Reading a helical minibinder against a TonB C-terminal domain-containing protein

The target is a TonB C-terminal domain-containing protein from the bacterium Noviherbaspirillum autotrophicum, and the chain used here may be one domain of it. In many bacteria, TonB proteins pass energy from the inner membrane to transporters in the outer membrane. Every structure and every binding effect described below was computed, not measured in a laboratory.

Target sequence: MPDYPAPSRRKGEQGATLLALLIDTDGQVASAIVLNSSGYAKLDNAAQAAMWSCKFHPASKDGSVVKAWVRVPVVWKLE

The binder is a small helical protein of 89 residues.

Starting binder sequence: NNENKIEKSPEELLEMLKEIIKIGDTLEEVGSFMLKEIKKYKFKISKKDIKRILKELEKVLKKKFKKNPELAEDILELIEVYLEDLYEQ

In silico complex, binder last:
């Protein structure tokens, strides 16, 4: 879960960032692209930055591990 | 909001994507330009339109990124993700 940016928390900024992640065959994030903005650049940048340290299950095609794009929503909600 | 956006044709979408490929040199640049330009409009596209657009863009990408065919393929697949998202709107 990405850390909520302090300026965004202070301003009450919320929304959902939709990311496209390119997941390499070893499960590492090779690229992280914003597909849909939350409406706030700070939230989108935080979502994007957090993905680089994540590990994902690699995709398979016909029994072989392949590099693939996946969609990942990051919901920014204040409690 | 989405209800007030100017509608563009599949041919206009193709030309916009060609321009984005012309100015974008990385996955991040292309993604950023698509986000900026595509969200301004709505598009009424079919699955046939998506196939035709991807075939045309494949030619453009292979020419521009002749020395880096893996990048060309990654960009093409990213654009496919965006087009599928537009279709599902």
């Amino acid at each position: 879960m990405p850390d909520y940016p302090a300026p965004s928390r202070r301003k009450g900024e919320q929304g959902a960032t939709l990311l496209a992640l390119l997941i390499d065959t070893d499960g590492q994030v090779a690229s992280a692209i914003v597909l849909n903005s939350s409406g706030y650049a700070k939230l989108d940048n935080a979502a994007q930055a957090a993905m680089w340290s994540c590990k994902f299950h690699p995709a398979s095609k016909d029994g072989s591990v392949v590099k693939a794009w996946v969609r990942v929503p990051v919901v920014w909600k204040l409690e | 909001n989405n209800e007030n956006k100017i509608e563009k044709s599949p041919e206009e979408l193709l030309e916009m994507l060609k321009e984005i490929i012309k100015i974008g040199d990385t996955l991040e640049e292309v993604g950023s330009f698509m986000l900026k330009e595509i969200k301004k409009y709505k598009f009424k596209i079919s699955k046939k339109d998506i196939k035709r657009i991807l075939k045309e863009l494949e030619k453009v990408l292979k020419k521009k990124f002749k020395k880096n065919p893996e990048l060309a393929e990654d960009i093409l697949e990213l654009i496919e993700v965006y087009l599928e998202d537009l279709y599902e709107q």

In the starting model, the binder lies against target strands that carry Leu18 to Leu22, Ser31 to Asn36, and Trp69 to Arg71, with Lys67 in a neighboring loop. Two binder helices do most of the work. From helix 2, Leu27 packs on target Trp69 and Leu35 packs on target Val34. From helix 4, Leu78 covers target Ile33 and Trp69, while Val81 reaches Leu35, Trp69 and Arg71. Charges frame this greasy center: binder Glu70 and Asp74 pair with target Lys67, and binder Glu88 pairs with target Arg71.

Each round tests a replacement on the parent sequence, meaning the best design so far. A replacement is carried forward only if it is predicted to improve on that parent.

Round 1. Q: Val81 sits on helix 4, facing the target. Does the replacement V81W help or hurt predicted binding?
A: It hurts, by prediction, so Val81 stays. In the parent sequence, Val81 packs on target Leu35, Trp69 and Arg71, and its backbone hydrogen-bonds to Arg71. The model finds no settled position for Trp81. A likely reason is size: tryptophan is far bulkier than valine, and this spot is already closely lined by target side chains.

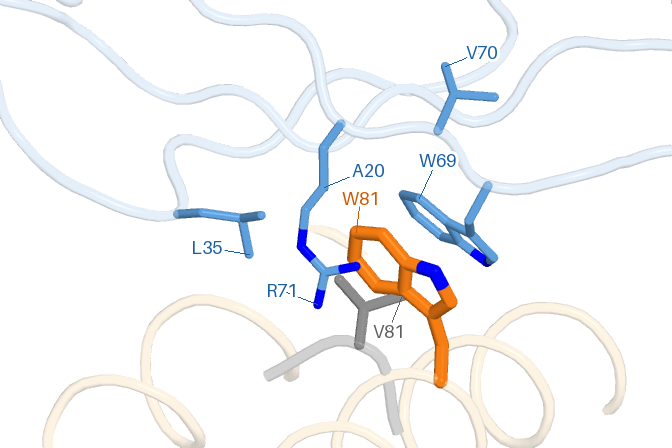
V81W, with the old side chain in gray, the new one in orange, and target residues including Leu35, Trp69 and Arg71 in blue. The close-ups each come from a single predicted structure, whose polar contacts are dashed; the text counts only contacts that most of the models share.

Round 2. Q: Leu35 is on helix 2. Would the L35F variant be preferred over the parent sequence for engaging the target?
A: No, the parent is predicted to bind better, and Leu35 is kept. Leu35 packs on target Val34, whereas the model cannot place Phe35 reliably. Both side chains are hydrophobic, so the difference probably lies in the size and shape of the flat ring.

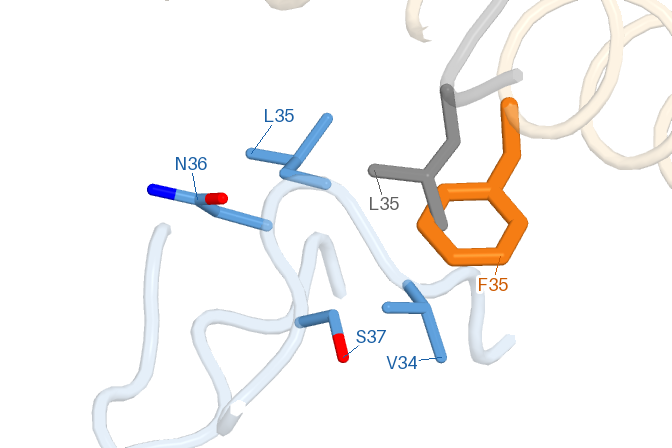
L35F, drawn with target residues Val34, Leu35, Asn36 and Ser37.

Round 3. Q: Glu28, on helix 2, keeps its negative charge but loses a carbon in E28D. What happens to binding?
A: It likely goes up, and E28D joins the parent sequence. Glu28 only grazes target Ile33, while Asp28 lightly meets Ser31, Ala32 and Ile33. Elsewhere, binder Val81 loses its packing on target Leu35. The shorter acid may simply suit this edge better, but such light contacts do not firmly explain the gain.

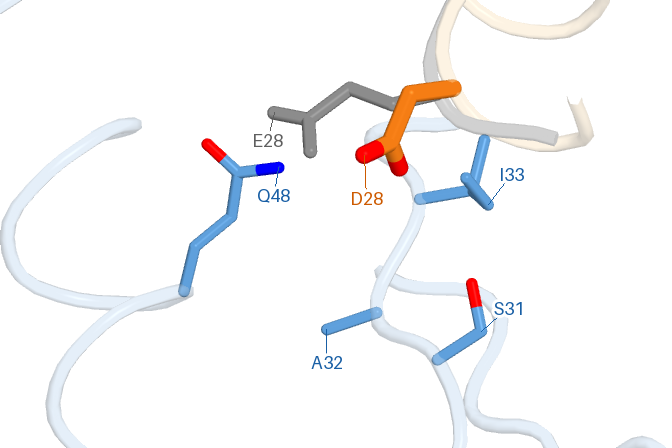
E28D, drawn with target residues Ser31, Ala32, Ile33 and Gln48.

Round 4. Q: With Asp28 now in place, L35F comes up again. Does it help or hurt?
A: It hurts, and the predicted loss is large; Leu35 remains. As before, leucine packs on target Val34 and the model gives phenylalanine no dependable position. The new neighbor on helix 2 has not made room for the ring, and excess size remains the likeliest reason.

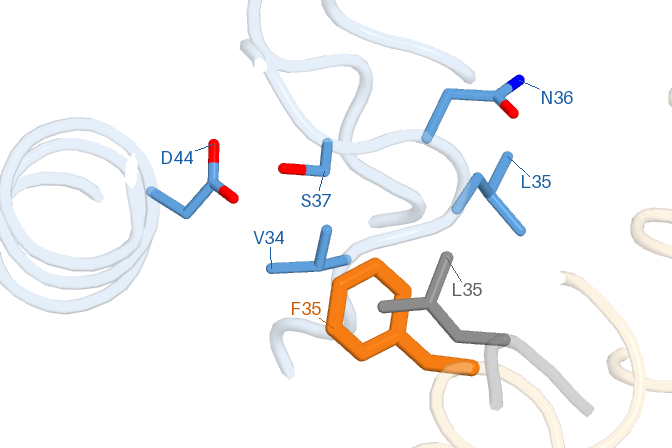
L35F on the parent carrying Asp28, drawn with target residues including Val34, Leu35 and Asn36.

Round 5. Q: If a larger side chain is one way to probe position 35, a smaller one is another. Would the L35V variant be preferred over the parent sequence?
A: No, the parent is again predicted to bind better, so the replacement is dropped. Val35 packs on target Leu35 instead of target Val34, and binder Lys39 loses its hydrogen bond to target Asn36. Valine is still hydrophobic but shorter than leucine, so it probably fills this site less well.

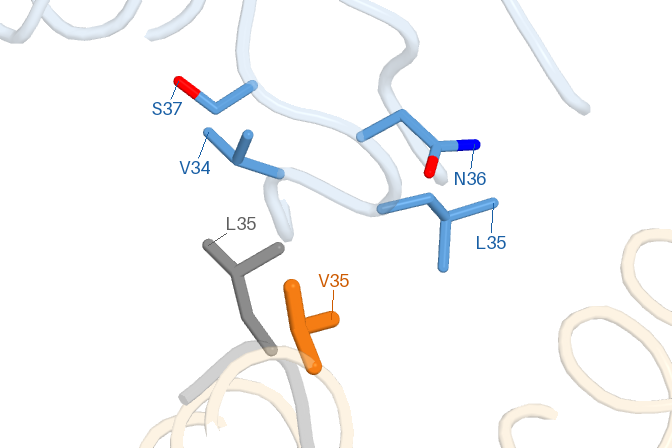
L35V, drawn with target residues Val34, Leu35, Asn36 and Ser37.

Round 6. Q: Asp74 sits on helix 4 near the target's Lys67. What happens to binding in the D74W variant?
A: It likely goes down, and by a lot; Asp74 stays. Asp74 packs on target Leu22, forms a salt bridge with Lys67, and hydrogen-bonds through its backbone to Trp69. The model does not settle on a placement for Trp74. Tryptophan has no negative charge to offer Lys67, which probably accounts for part of the loss.

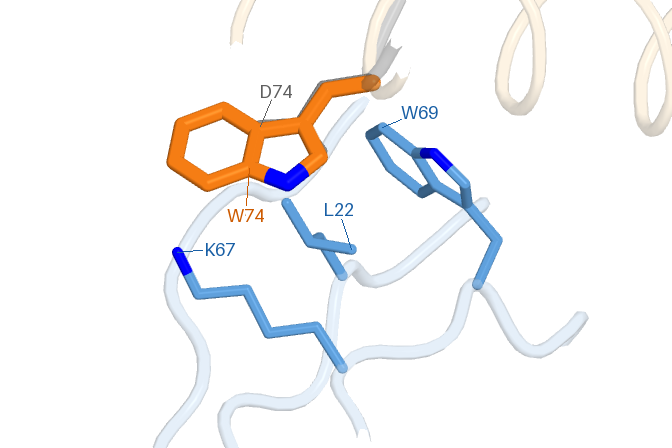
D74W, drawn with target residues Leu22, Lys67 and Trp69.

Round 7. Q: Glu77 is on helix 4, close to the target's Trp69. Does E77F help or hurt the binder?
A: It hurts, according to the prediction, and Glu77 is retained. The glutamate makes only slight contact with Trp69, so little is lost directly. Yet the aromatic replacement gains no reliable placement against that tryptophan. A large, water-avoiding ring at the rim of an interface may be a poor trade for a charged side chain that water tolerates well.

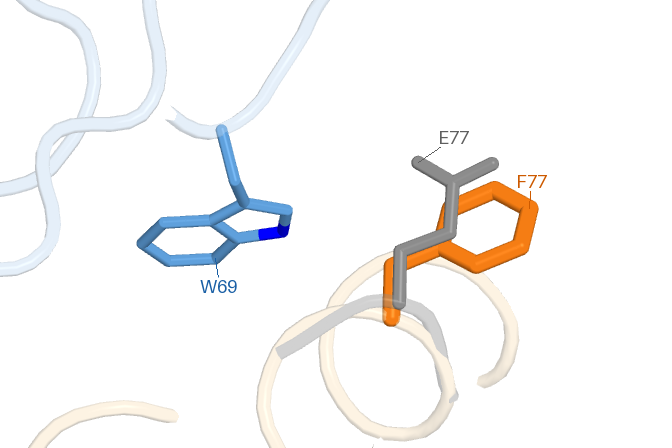
E77F, drawn with target residue Trp69.

Round 8. Q: Two replacements arrive together: E70I on helix 4 and Q89L at the tail of the chain. Would the double variant be preferred over the parent sequence?
A: No, the parent is predicted to bind better, and neither replacement is kept. Glu70 forms a salt bridge with target Lys67, while Ile70 merely brushes it. Gln89 lightly touches target Asn36, and Leu89 has no lasting contact. Losing the charge pair is a plausible cause, since isoleucine is neutral, but the two changes were not separated.

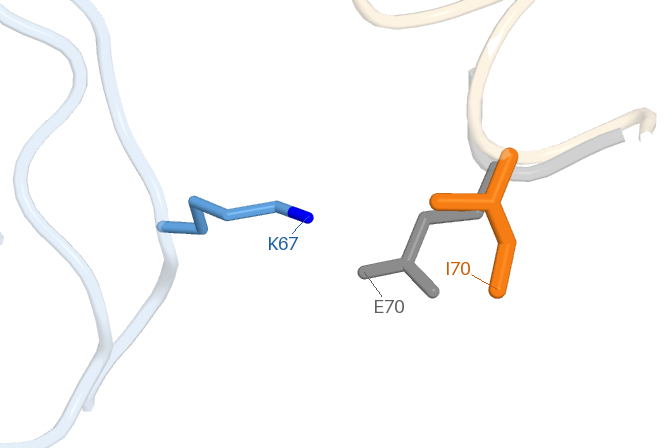
E70I, drawn with target residue Lys67.

Round 9. Q: Another pair: K39S on helix 2 and V60A on helix 3. What happens to binding?
A: It likely goes up, by a large margin, and both replacements enter the parent sequence. The contacts do not readily explain this. Lys39 gives up its hydrogen bond to target Asn36, and Ser39 makes no steady contact. Position 60 does not touch the target before or after. Elsewhere, binder Leu35 now also packs on Asn36, while Asp74 loses its packing on target Leu22. Which replacement matters, or whether both do, stays open.

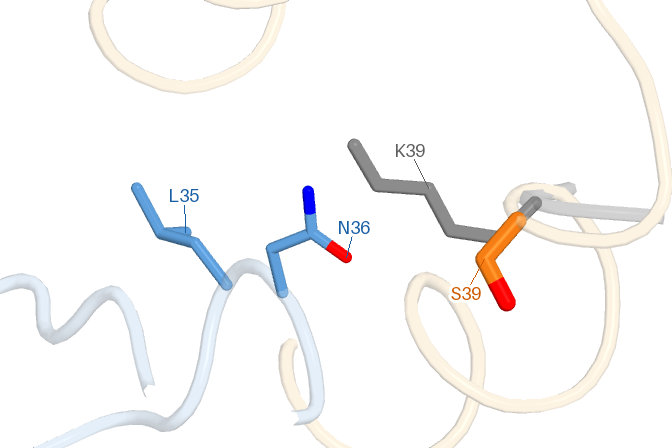
K39S, drawn with target residues Leu35 and Asn36.

Round 10. Q: Ser39 is smaller than the lysine it replaced, and it lies on the same helix as Leu35. Does L35F now help or hurt?
A: It hurts, with a large predicted loss, so Leu35 is kept once more. This time the model does place Phe35, packed on target Val34 and Ser37. What disappears is leucine's packing on Asn36. Even with a defined position, the bigger ring appears to be a poorer match than leucine.

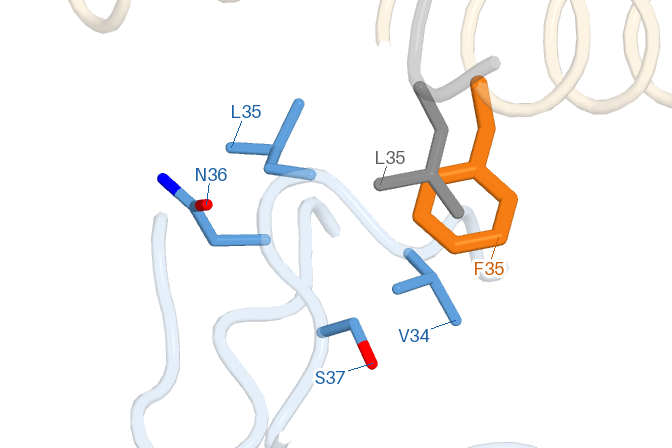
L35F on the parent carrying Ser39 and Ala60, drawn with target residues Val34, Leu35, Asn36 and Ser37.

Round 11. Q: Asp85, on helix 4, now forms a salt bridge with target Arg71. Would the D85V variant, which has no charge, be preferred over the parent sequence?
A: Yes, it is predicted to bind better, and D85V is carried forward. Val85 gives up the salt bridge but packs on target Leu18 and Arg71. A hydrophobic side chain beside Leu18 is a sensible match, and that contact may outweigh the lost charge pair.

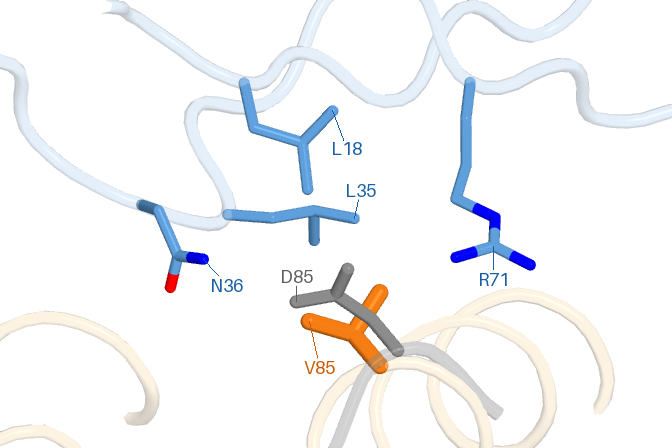
D85V, drawn with target residues Leu18, Leu35, Asn36 and Arg71.

Round 12. Q: Leucine is also hydrophobic, and slightly larger. What happens to binding in the V85L variant?
A: It likely goes down, so Val85 stays. Leu85 keeps its packing on target Leu18 and adds Leu35, but loses Arg71. Binder Val81 also gains packing on Trp69. On paper the contacts look no poorer, so they do not settle the matter; the added size may fit less comfortably here.

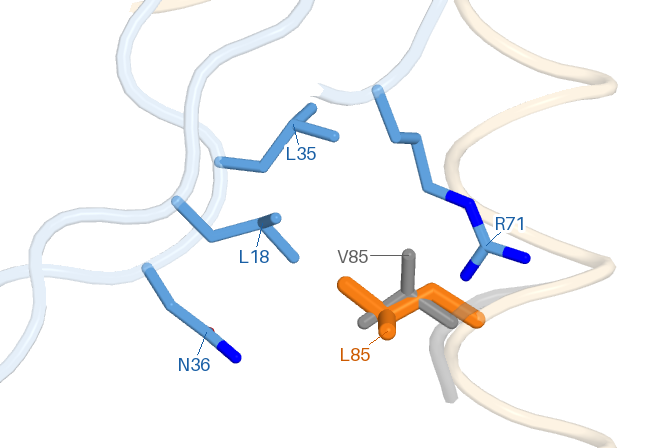
V85L, drawn with target residues Leu18, Leu35, Asn36 and Arg71.

Round 13. Q: D74R reverses the charge at position 74. Does it help or hurt?
A: It hurts, by prediction, and Asp74 remains. Arg74 still packs on target Leu22, and its backbone still hydrogen-bonds to Trp69. But the salt bridge with Lys67 is gone, replaced by two positive charges close together. That repulsion is the likely reason, even though binder Val81 gains packing on Trp69.

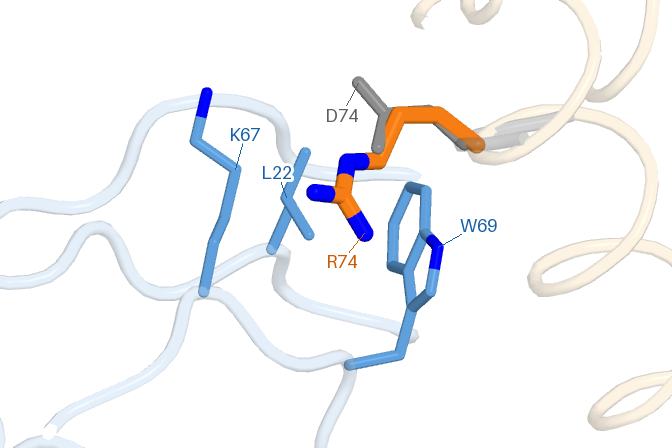
D74R, drawn with target residues Leu22, Lys67 and Trp69.

Round 14. Q: E77N swaps a charged side chain for a smaller, neutral, polar one. Would this variant be preferred over the parent sequence?
A: No; neither is predicted to bind better, and the parent sequence stands. Glu77 and Asn77 both make only slight contact with target Trp69. The negative charge here therefore seems to matter little, as long as the replacement stays polar.

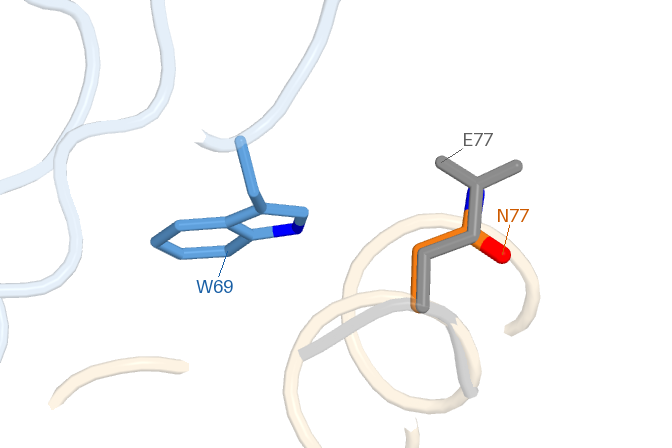
E77N, drawn with target residue Trp69.

Round 15. Q: Gln89 lies in the loose tail after helix 4. What happens to binding with Q89N?
A: It likely stays put, so Gln89 is left in place. Both side chains lightly touch target Asn36. They share the same chemistry and differ by one carbon, so a small effect at this fringe is unsurprising.

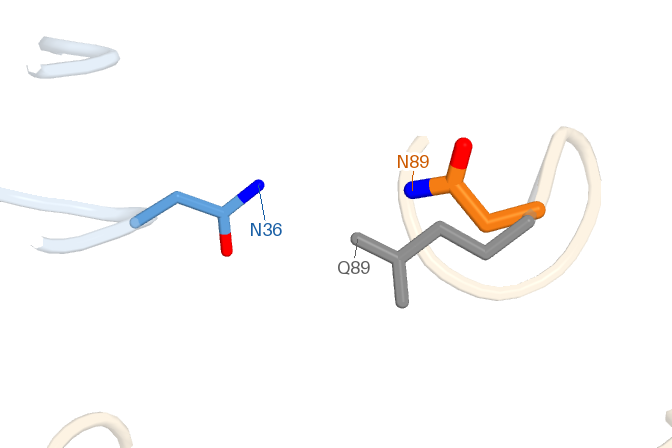
Q89N, drawn with target residue Asn36.

Round 16. Q: D74E keeps the acid at position 74 but lengthens it. Does that help or hurt?
A: Neither, by prediction, and the parent sequence keeps Asp74. Glu74 preserves the packing on target Leu22, the salt bridge with Lys67 and the backbone hydrogen bond to Trp69. Binder Val81 also gains packing on Trp69, without a predicted benefit. The negative charge seems to count for more here than the length of the side chain.

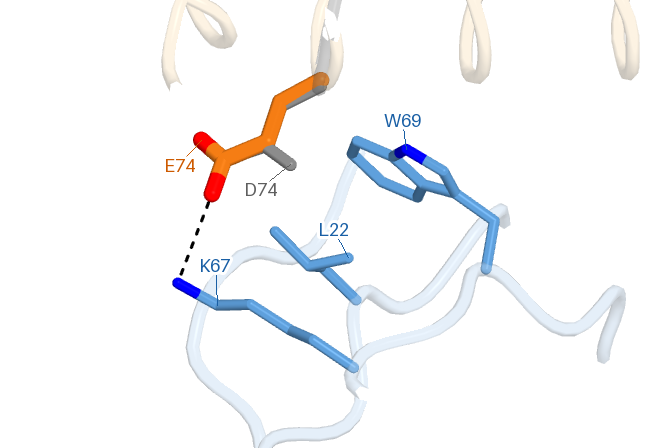
D74E, drawn with target residues Leu22, Lys67 and Trp69.

Round 17. Q: Leu27, on helix 2, faces the target's Trp69. Would L27F, which sets one aromatic ring near another, be preferred over the parent sequence?
A: No, the parent is predicted to bind far better, and Leu27 stays. Leucine packs on Trp69, but the model finds no trustworthy position for Phe27. Aromatic character alone does not secure a good contact; the larger ring probably does not fit the space leucine fills.

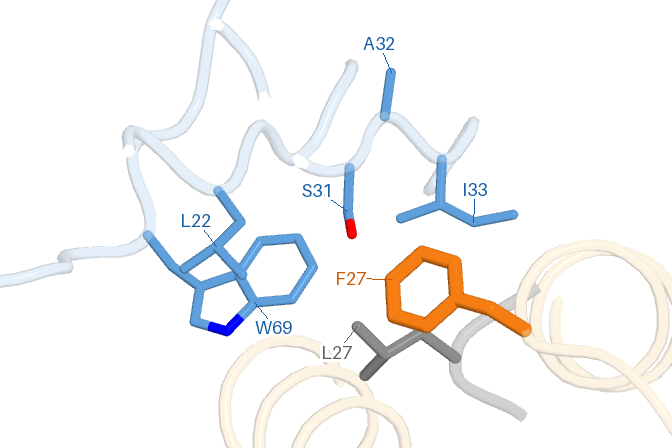
L27F, drawn with target residues Leu22, Ser31, Ala32, Ile33 and Trp69.

Round 18. Q: Asparagine is close to leucine in size but polar. What happens to binding in the L35N variant?
A: It likely goes down, and Leu35 is kept. Leucine packs on target Val34 and Asn36, while Asn35 makes only faint contact with Val34, Leu35 and Ser37. Since size changes little, the loss of hydrophobic character is the probable reason.

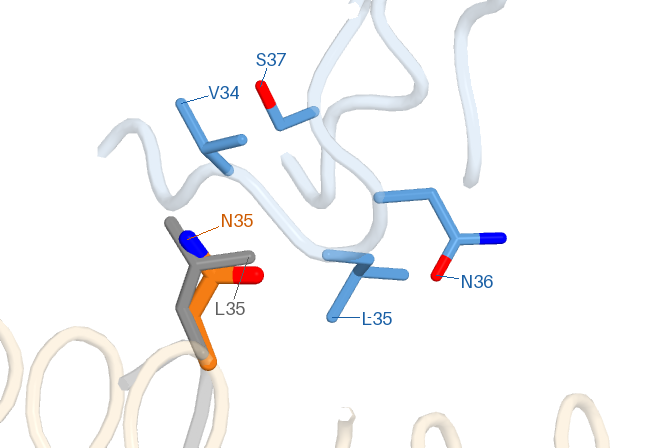
L35N, drawn with target residues Val34, Leu35, Asn36 and Ser37.

Round 19. Q: Ile23 is on helix 1, away from the target. Does I23K, which adds a positive charge, help or hurt?
A: Neither, by prediction, so the parent sequence is unchanged. Neither side chain makes steady contact with the target. Binder Val81 gains packing on Trp69, but the forecast does not move with it. A position this far from the interface has little direct say in binding.

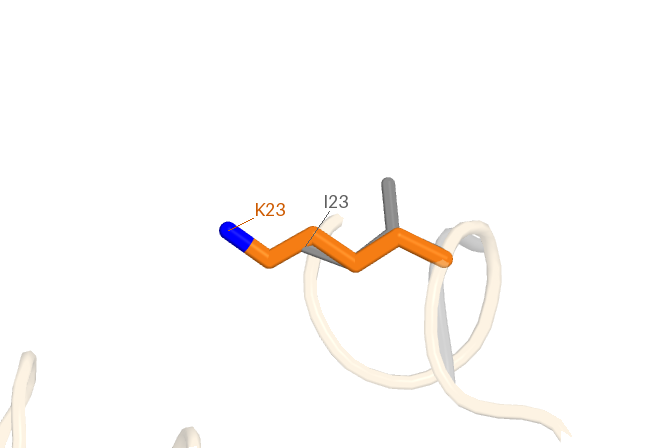
I23K, a position with no target residue close enough to be drawn.

The best design overall is therefore the parent sequence reached in round 11, carrying E28D, K39S, V60A and D85V.

Final binder sequence: NNENKIEKSPEELLEMLKEIIKIGDTLDEVGSFMLKEISKYKFKISKKDIKRILKELEKALKKKFKKNPELAEDILELIEVYLEVLYEQ

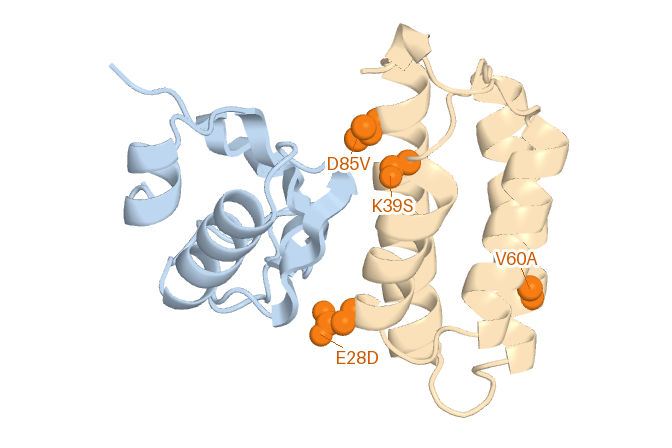
The whole final complex, with the target in pale blue, the binder in pale orange, and side chains that differ from the start as orange spheres.

This design is predicted to bind far better than the starting one, and the model is confident in its interface. Whether it binds in reality is unknown.

What does this target want from a binder? The predictions favor a hydrophobic center with acids around it. At binder positions 27 and 35, they favor leucine. Phenylalanine fares worse at both, and at position 35 valine and asparagine do too, so that site seems to want a side chain that is both hydrophobic and of leucine's size. Position 81 favors valine over tryptophan. Leu78 packs on target Ile33 and Trp69 throughout, but no round tests it.

Around that center, target Lys67 calls for negative charge. At binder position 74, aspartate and glutamate are predicted to serve equally well, while arginine and tryptophan do not. Glu70 probably helps in the same way, though its only test came alongside another change. Glu88 pairs with target Arg71 and is untested.

Position 85 shows that a salt bridge is not always the best choice: beside target Leu18, valine is predicted to beat both aspartate and the larger leucine. At position 28, the shorter acid is favored. The gain from K39S and V60A belongs to the pair until each is tried alone.

At the rim, position 77 tolerates glutamate or asparagine but not phenylalanine, and position 89 accepts glutamine or asparagine. The things to avoid, then, are bulky rings at the sites tested, positive charge near Lys67, and the assumption that more contacts always mean a better predicted binder.